Client: The target is the PAAR domain-containing protein from Erwinia psidii: MEPQYINELPPELLVTMNQSAFTAQRRAVMNDDACAPVAVHEDFRRHHHVIAICRLAVEGILTRDGSIVKTATTGIEIEVASGKRLQVVQTQDEVVYPDGSKAKINSGAGQAGHFASGRSIALVGSRLSNGDEIISTPQKAGIITIHKDLPVPDDFLVEEVV

The starting minibinder is: GIYLTLELTKGNKKARIFQDEDDDGFYVILMKKDDEGEYDVYKVIKSTDSNDLDEVLKKAKLFLLQ

This is the structural model for those sequences.
């Protein structure tokens, strides 16, 4: 069984996430036009520290009420600790319970993780159509970061209207 | 605008994906550790389609798997 990861982070990991990934020497040369988006993002992270994350849901998630992903439909894979590749899950992907009943993933990243279909990446914390919730994921490679003093988009982890 | 960052990490490589403040396009920063373990920018990509992660996630995945 793959190890499972939750959104809660040890405080020391948050400290590390809020250090620049680049040395001061490399930051000094990022003013070229080709690296302008990097400089903008580094400035953003300096002014708005990461305070929380939401991990990407993939095949092999756990839900509170014990469902499993029936069919993942993104075609996008993340490598997990065992070396297996598991598909990222999106909204409207279906789960199945041991009794054979089904539900759909009903919230996700919204516009922050949005596909042309109107679906979005599912996350730890996504709700299902029956009120179940994704509680953990078997991958630690992919996250969405949430930043201090900024609201999240209005559709972030918001249940879809039926 | 409002920013969230999608981050993918594999080994010595990282991709940061975020939206342009003034349009719905996505920027991707592809980053790789050098021989001393310090990140450097490998490439910056801007999505040409405003609301679709599929193209940028595929490119990020190809980079991470190289």
């Amino acid at each position: 069984m793959e190890p499972q990861y939750i959104n809660e982070l040890p405080p020391e990991l948050l400290v590390t996430m809020n250090q620049s990934a680049f040395t001061a020497q490399r930051r000094a040369v990022m003013n070229d036009d080709a690296c302008a988006p990097v400089a903008v993002h580094e400035d953003f992270r300096r002014h708005h520290h990461v305070i929380a994350i939401c991990r990407l849901a993939v095949e092999g998630i756990l839900t509170r009420d014990g469902s499993i992903v029936k069919t993942a439909t993104t075609g996008i894979e993340i490598e997990v600790a065992s070396g297996k590749r598991l598909q990222v899950v999106q909204t409207q992907d279906e789960v199945v319970y041991p009794d054979g009943s089904k539900a759909k993933i009903n919230s996700g990243a919204g516009q922050a993780g949005h596909f042309a279909s109107g679906r979005s990446i599912a996350l730890v914390g996504s709700r299902l159509s029956n009120g179940d919730e994704i509680i953990s994921t078997p991958q630690k490679a992919g996250i969405i970061t949430i930043h201090k003093d900024l609201p999240v988009p209005d559709d972030f982890l918001v249940e879809e209207v039926v | 605008g409002i920013y969230l960052t999608l981050e993918l990490t594999k080994g010595n490589k990282k991709a940061r994906i975020f939206q342009d403040e003034d349009d719905d396009g996505f920027y991707v920063i592809l980053m790789k550790k050098d021989d001393e373990g310090e990140y450097d920018v490998y490439k910056v990509i801007k999505s040409t389609d405003s609301n679709d992660l599929d193209e940028v996630l595929k490119k990020a995945k190809l980079f991470l798997l190289q």

Consultant: Every structure and change in binding here comes from computation, not measurement.

Client: Is the Q19M/L53F variant predicted to strengthen or weaken binding?

Consultant: Neither; predicted binding stays about the same. On the binder's helix, F53 lies against target G113, H114, F115 and I121, much as leucine does, but loses the backbone hydrogen bond to H114. Binder position 19 only grazes the target either way.

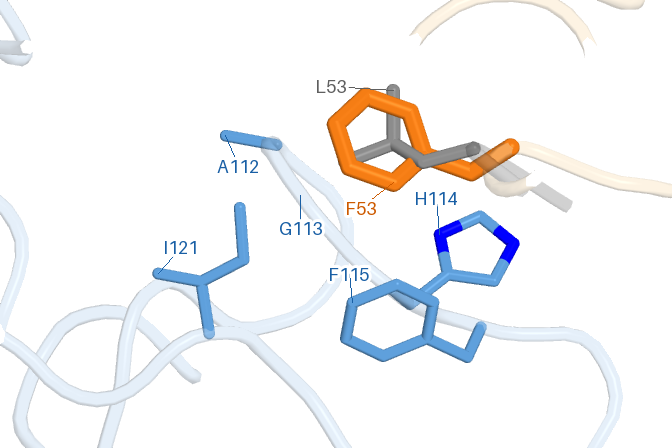
L53F, with the old side chain gray, the new one orange, and target G113, H114, F115 and I121 blue. The close-ups each come from a single predicted structure, whose polar contacts are dashed; the text counts only contacts that most of the models share.

Client: Does E7W/K61H impair binding?

Consultant: Yes, severely, in the prediction. On the binder's first strand, W7 keeps the backbone pairing with target I143 and adds M17 and T145. H61 trades a salt bridge with target E77 for a bond to its backbone. Binder T5 and L6 lose contacts, so the bulky tryptophan may unsettle the strand.

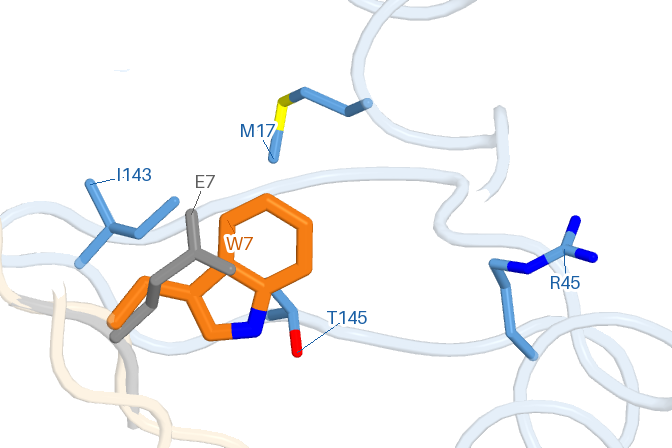
E7W beside target M17, I143 and T145.

Client: Might L4V/N51Y make this a weaker binder?

Consultant: Yes, a weaker one, as modelled. Binder L4 reaches into a hydrophobic patch of target A112, I144, I146, P153 and F156. The shorter valine reaches only A112 and I144, which probably explains the loss. In the binder's loop, Y51 stays against target H114 and adds a backbone hydrogen bond.

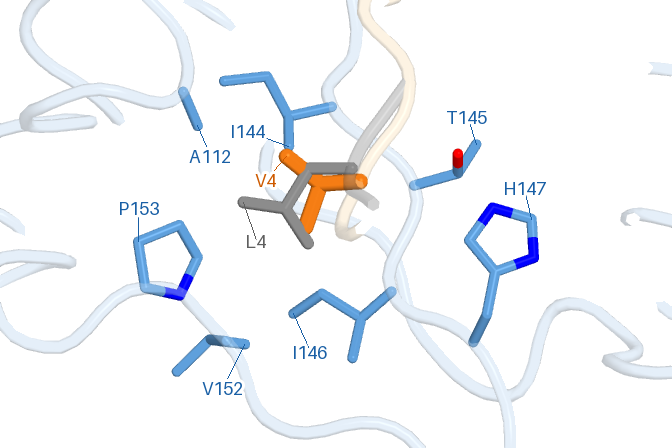
L4V among target A112, I144, I146 and P153.

Client: Is I2V/T5L/L57M expected to strengthen or weaken binding?

Consultant: To weaken it greatly. Binder T5 hydrogen-bonds to target H41 and pairs with the T145 backbone; leucine has no hydroxyl, and the pairing goes too. V2 gains target F44, while M57 loses F115. I suspect T5L most, though it is not isolated.

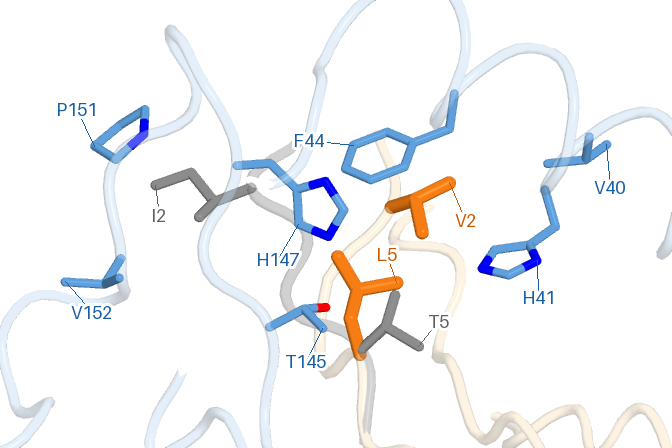
T5L and I2V near target H41, F44 and T145.

Client: Does L6H/E7Q/Y39H impair binding?

Consultant: Yes, predicted binding falls sharply, and the binder cannot be placed reliably. Originally, binder L6 touches target L56 and I144, E7 pairs with I143, and Y39 rests on A21 and F22. Polar histidine may suit the greasy site at position 6 poorly, but there are no dependable new contacts to check.

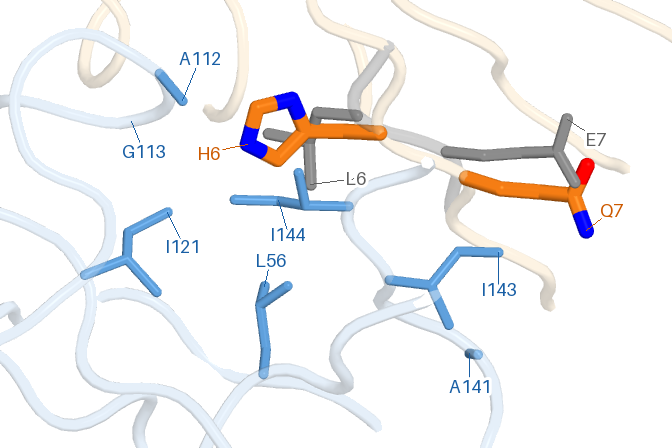
E7Q and L6H near target L56, I143 and I144.

Client: Would L6F/E7T/D54A give a weaker binder?

Consultant: Not weaker, just equivalent in the prediction. Binder F6 keeps target L56 and I144 and adds A112, G113 and I121. T7 preserves the pairing with target I143, and A54 still touches F115. The wider hydrophobic contact brings no net gain.

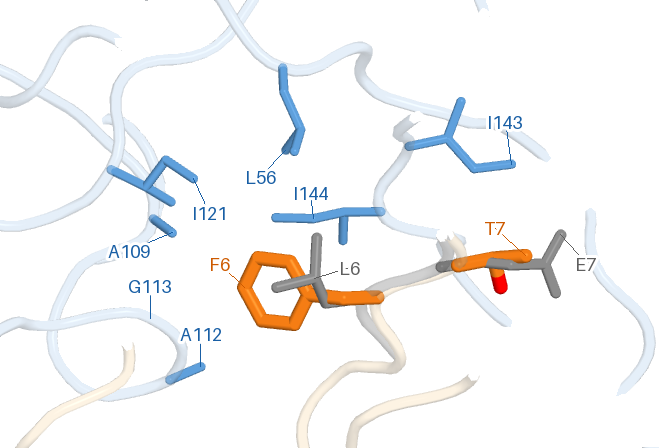
L6F and E7T beside target L56, I121, I143 and I144.

Client: Is L6I/L65F predicted to strengthen or weaken binding?

Consultant: To strengthen it, and both swaps enter the working design. At the end of the binder's helix, L65 only skims the target, whereas F65 lies against I78, E79 and R85. I6 keeps target I144 but loses L56. The ring's broad face may help, as may isoleucine's preference for strands.

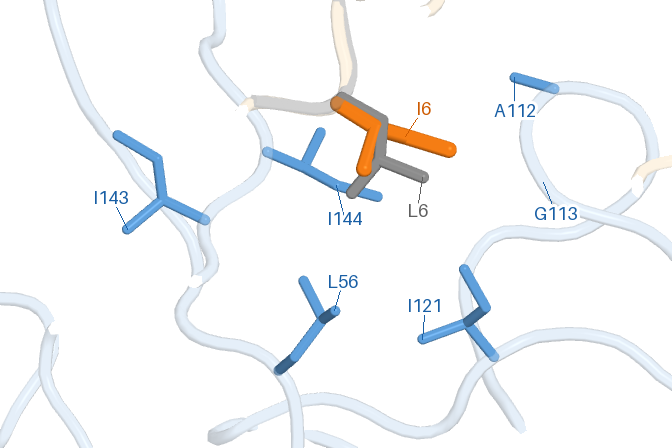
L6I near target L56 and I144.

Client: Does I6V/R16K/F65I impair binding?

Consultant: Yes, heavily, as computed. Binder I65 gives up the ring's contacts and merely brushes target R85. K16 loses arginine's salt bridge with target E42 while staying near the positive R45. V6 still touches target I144, but neighbouring binder L4 loses I144 and P153. Any of these could contribute.

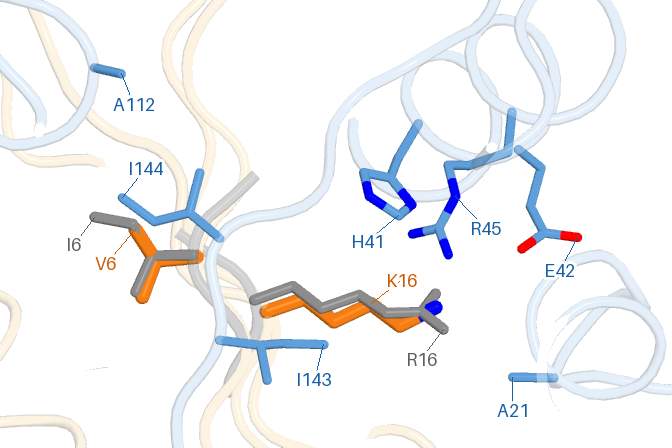
R16K and I6V near target H41, E42, R45 and I144.

Client: Might E7A/E38D make it a weaker binder?

Consultant: Yes, much weaker in the prediction. Binder A7 still pairs with target I143. D38 keeps target T23 but loses a backbone hydrogen bond to R26, and binder T5 loses its bond to H41. These modest changes don't fully explain the drop.

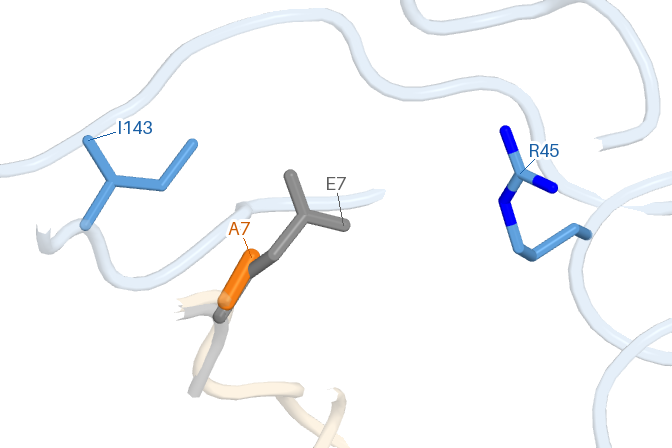
E7A beside target R45 and I143.

Client: Is Y3L/V41L/K61N expected to strengthen or weaken binding?

Consultant: To strengthen it, so all three join the working design. On the binder's fourth strand, the longer L41 keeps target F22 and V38 and reaches M30, plausibly filling that hydrophobic patch better. N61 gives up the salt bridge with target E77, bonds to its backbone and touches I76. H61 did likewise in a variant that fared badly, so that bond guarantees nothing. L3 largely lets go of target P151 and P153.

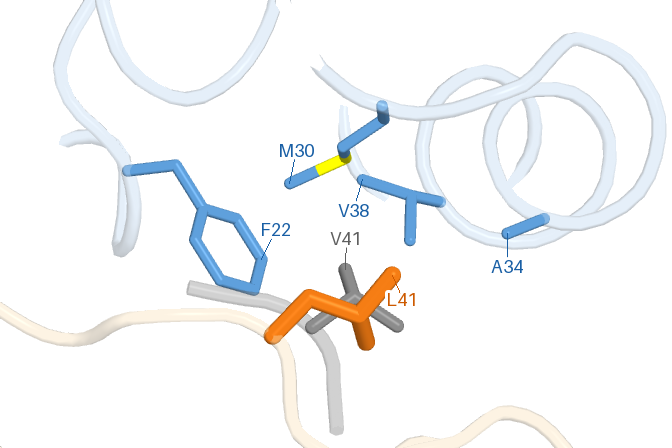
V41L among target F22, M30 and V38.

Client: Does L3Y/E7I impair binding?

Consultant: No, predicted binding is left intact. Binder Y3 regains target P151. I7 loses the working design's salt bridge with target R45 but lies against I143 and T145. Like threonine, isoleucine branches near the backbone, which may suit this strand.

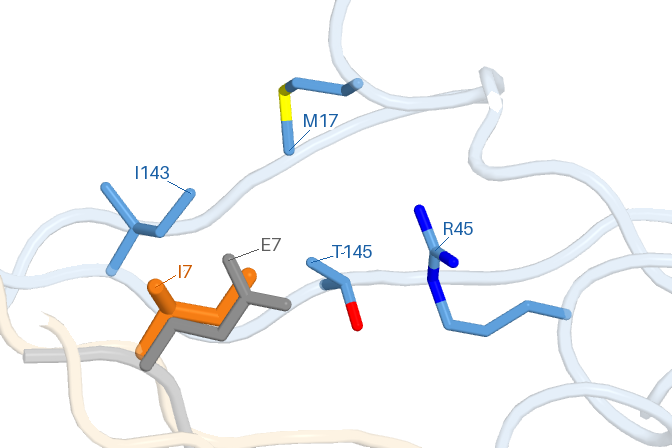
E7I near target R45, I143 and T145.

Client: Would K10N/E38H/F65W give a weaker binder?

Consultant: Not weaker, just equivalent, as modelled. Binder W65 keeps target I78 and E79, exchanging E77 and R85 for A141, so another aromatic seems acceptable. N10 loses lysine's contact with target E79, while H38 settles against T23 and bonds to R26 through its backbone.

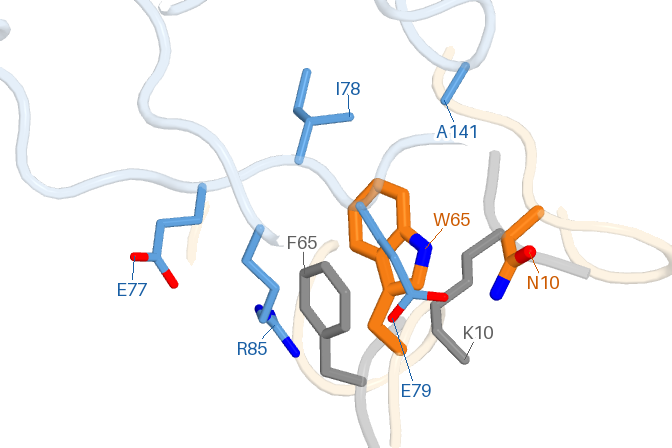
F65W and K10N near target I78, E79, R85 and A141.

Client: Is I2F/D52T/L57D predicted to strengthen or weaken binding?

Consultant: To weaken it. Binder L57 sits between target I76 and F115; aspartate loses F115 and puts a charge beside hydrophobic side chains, a likely cost. F2 leaves target H41 and F44 for P153, while T52 keeps the loop's contacts with H114, F115 and A116.

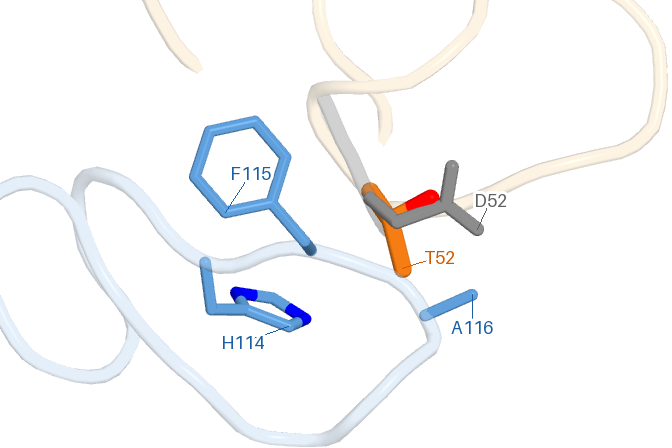
D52T beside target H114, F115 and A116.

Client: Does Y39F/N51D/L57I impair binding?

Consultant: No, computed binding holds. Binder F39 keeps target F22 and adds A21, so the hydroxyl looks dispensable. D51 hydrogen-bonds to target H114, though binder L53 loses its bond there. I57 touches target I76 but not F115, so losing F115 need not be costly by itself.

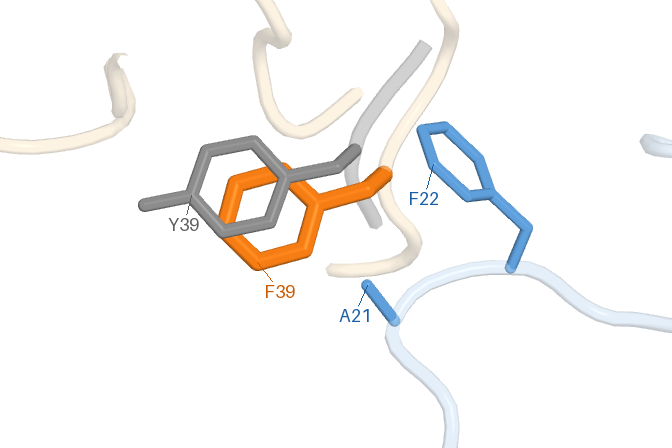
Y39F beside target A21 and F22.

Client: Might I2W/D52A make it a weaker binder?

Consultant: Not weaker; the prediction is about level. Binder W2 moves from target H41 and F44 to the stretch from L150 to P153, perhaps trading one surface for another. A52 loses target H114 but keeps F115 and A116.

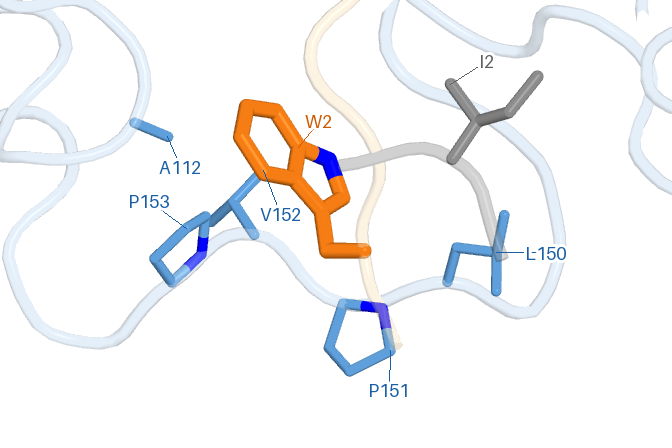
I2W near target L150, P151, V152 and P153, with the old binder laid onto the new pose.

Client: Is T9E/D52Q expected to strengthen or weaken binding?

Consultant: Neither; expected binding stays about the same. Binder E9 keeps the pairing with target A141, which needs only backbone atoms. Q52 gives up target H114 and F115 but hydrogen-bonds to the A116 backbone.

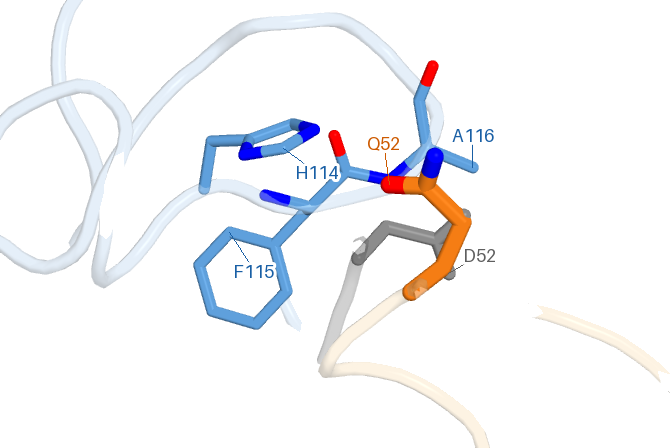
D52Q beside target H114, F115 and A116.

Client: Does L8D/D54E/L57A impair binding?

Consultant: Yes, badly in the prediction, and the binder shifts position. Its L8 lightly touches target L56 and I78, whereas D8 makes no lasting contact. E54 loses the hydrogen bond to target A116, and A57 loses F115. Removing two leucines may undermine both the interface and the binder's own core.

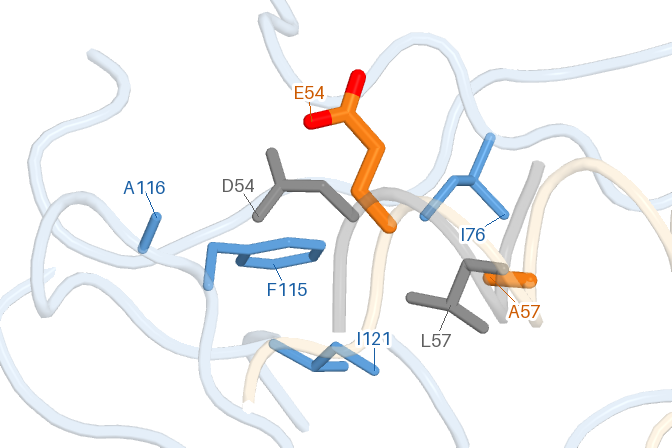
D54E and L57A near target I76, F115 and A116.

Client: Would F18Y/D40E/F65Y give a weaker binder?

Consultant: Not weaker, just equivalent, as computed. Binder Y18 stays against target H41 and bonds to the P37 backbone. Y65 keeps most of the ring's contacts and bonds to the backbone of target E79. E40 loses the salt bridge with target R26, possibly offsetting those gains.

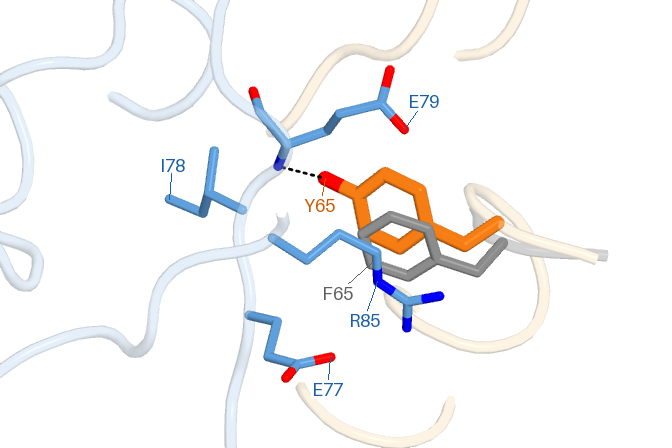
F65Y among target E77, I78, E79 and R85.

Client: Is I29W/Y39Q/F65Y predicted to strengthen or weaken binding?

Consultant: Neither; predicted binding barely moves. Binder W29 extends from target V38 to F22 and H41, while binder I2 and T5 lose H41. Q39 exchanges contact with target F22 for a bond to the A21 backbone. Y65 again lies against target I78, E79 and R85.

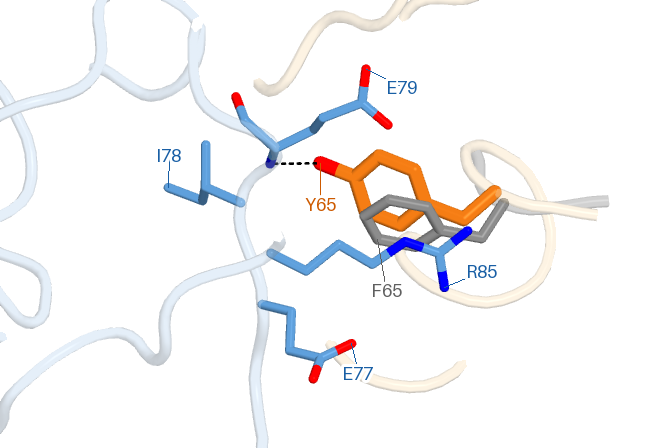
F65Y beside target I78, E79 and R85.

Client: Which design comes out best?

Consultant: The working design, carrying Y3L/L6I/V41L/K61N/L65F. It is predicted to bind better than the start, with a confidently modelled interface: GILLTIELTKGNKKARIFQDEDDDGFYVILMKKDDEGEYDLYKVIKSTDSNDLDEVLKKANLFLFQ

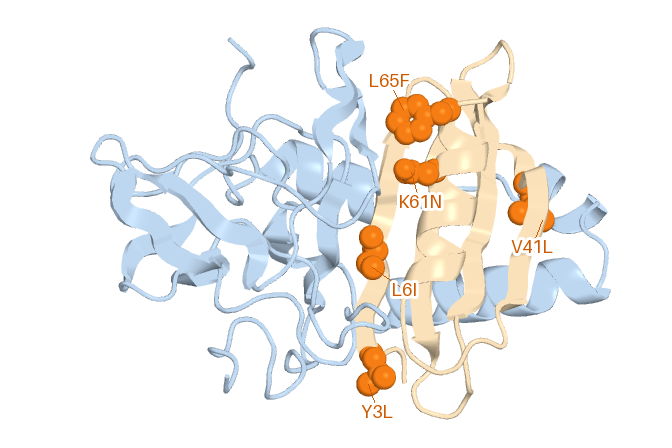
The whole final complex, with the target pale blue, the binder pale orange and the changed side chains as orange spheres.

Client: What does this target want from a binder?

Consultant: The predictions favor a strand whose positions 5, 7 and 9 pair with target T145, I143 and A141. Along that binder strand they favor leucine at 4, threonine at 5, isoleucine or a similarly large hydrophobe at 6, and glutamate, threonine or isoleucine at 7. On the binder's sheet, they favor an aromatic at 18 against target H41, and leucine at 41 against F22, M30 and V38. On its helix, they favor a large hydrophobe at 53, leucine or isoleucine at 57 by target I76, and an aromatic at 65 by I78 and E79. Binder positions 3 and 52 look tolerant.

They argue against shrinking the binder's hydrophobes at 4, 6, 57 or 65, histidine at 6, aspartate at 8 or 57, leucine at 5, and alanine or tryptophan at 7. Every swap comes with others, so each of these preferences is an inference.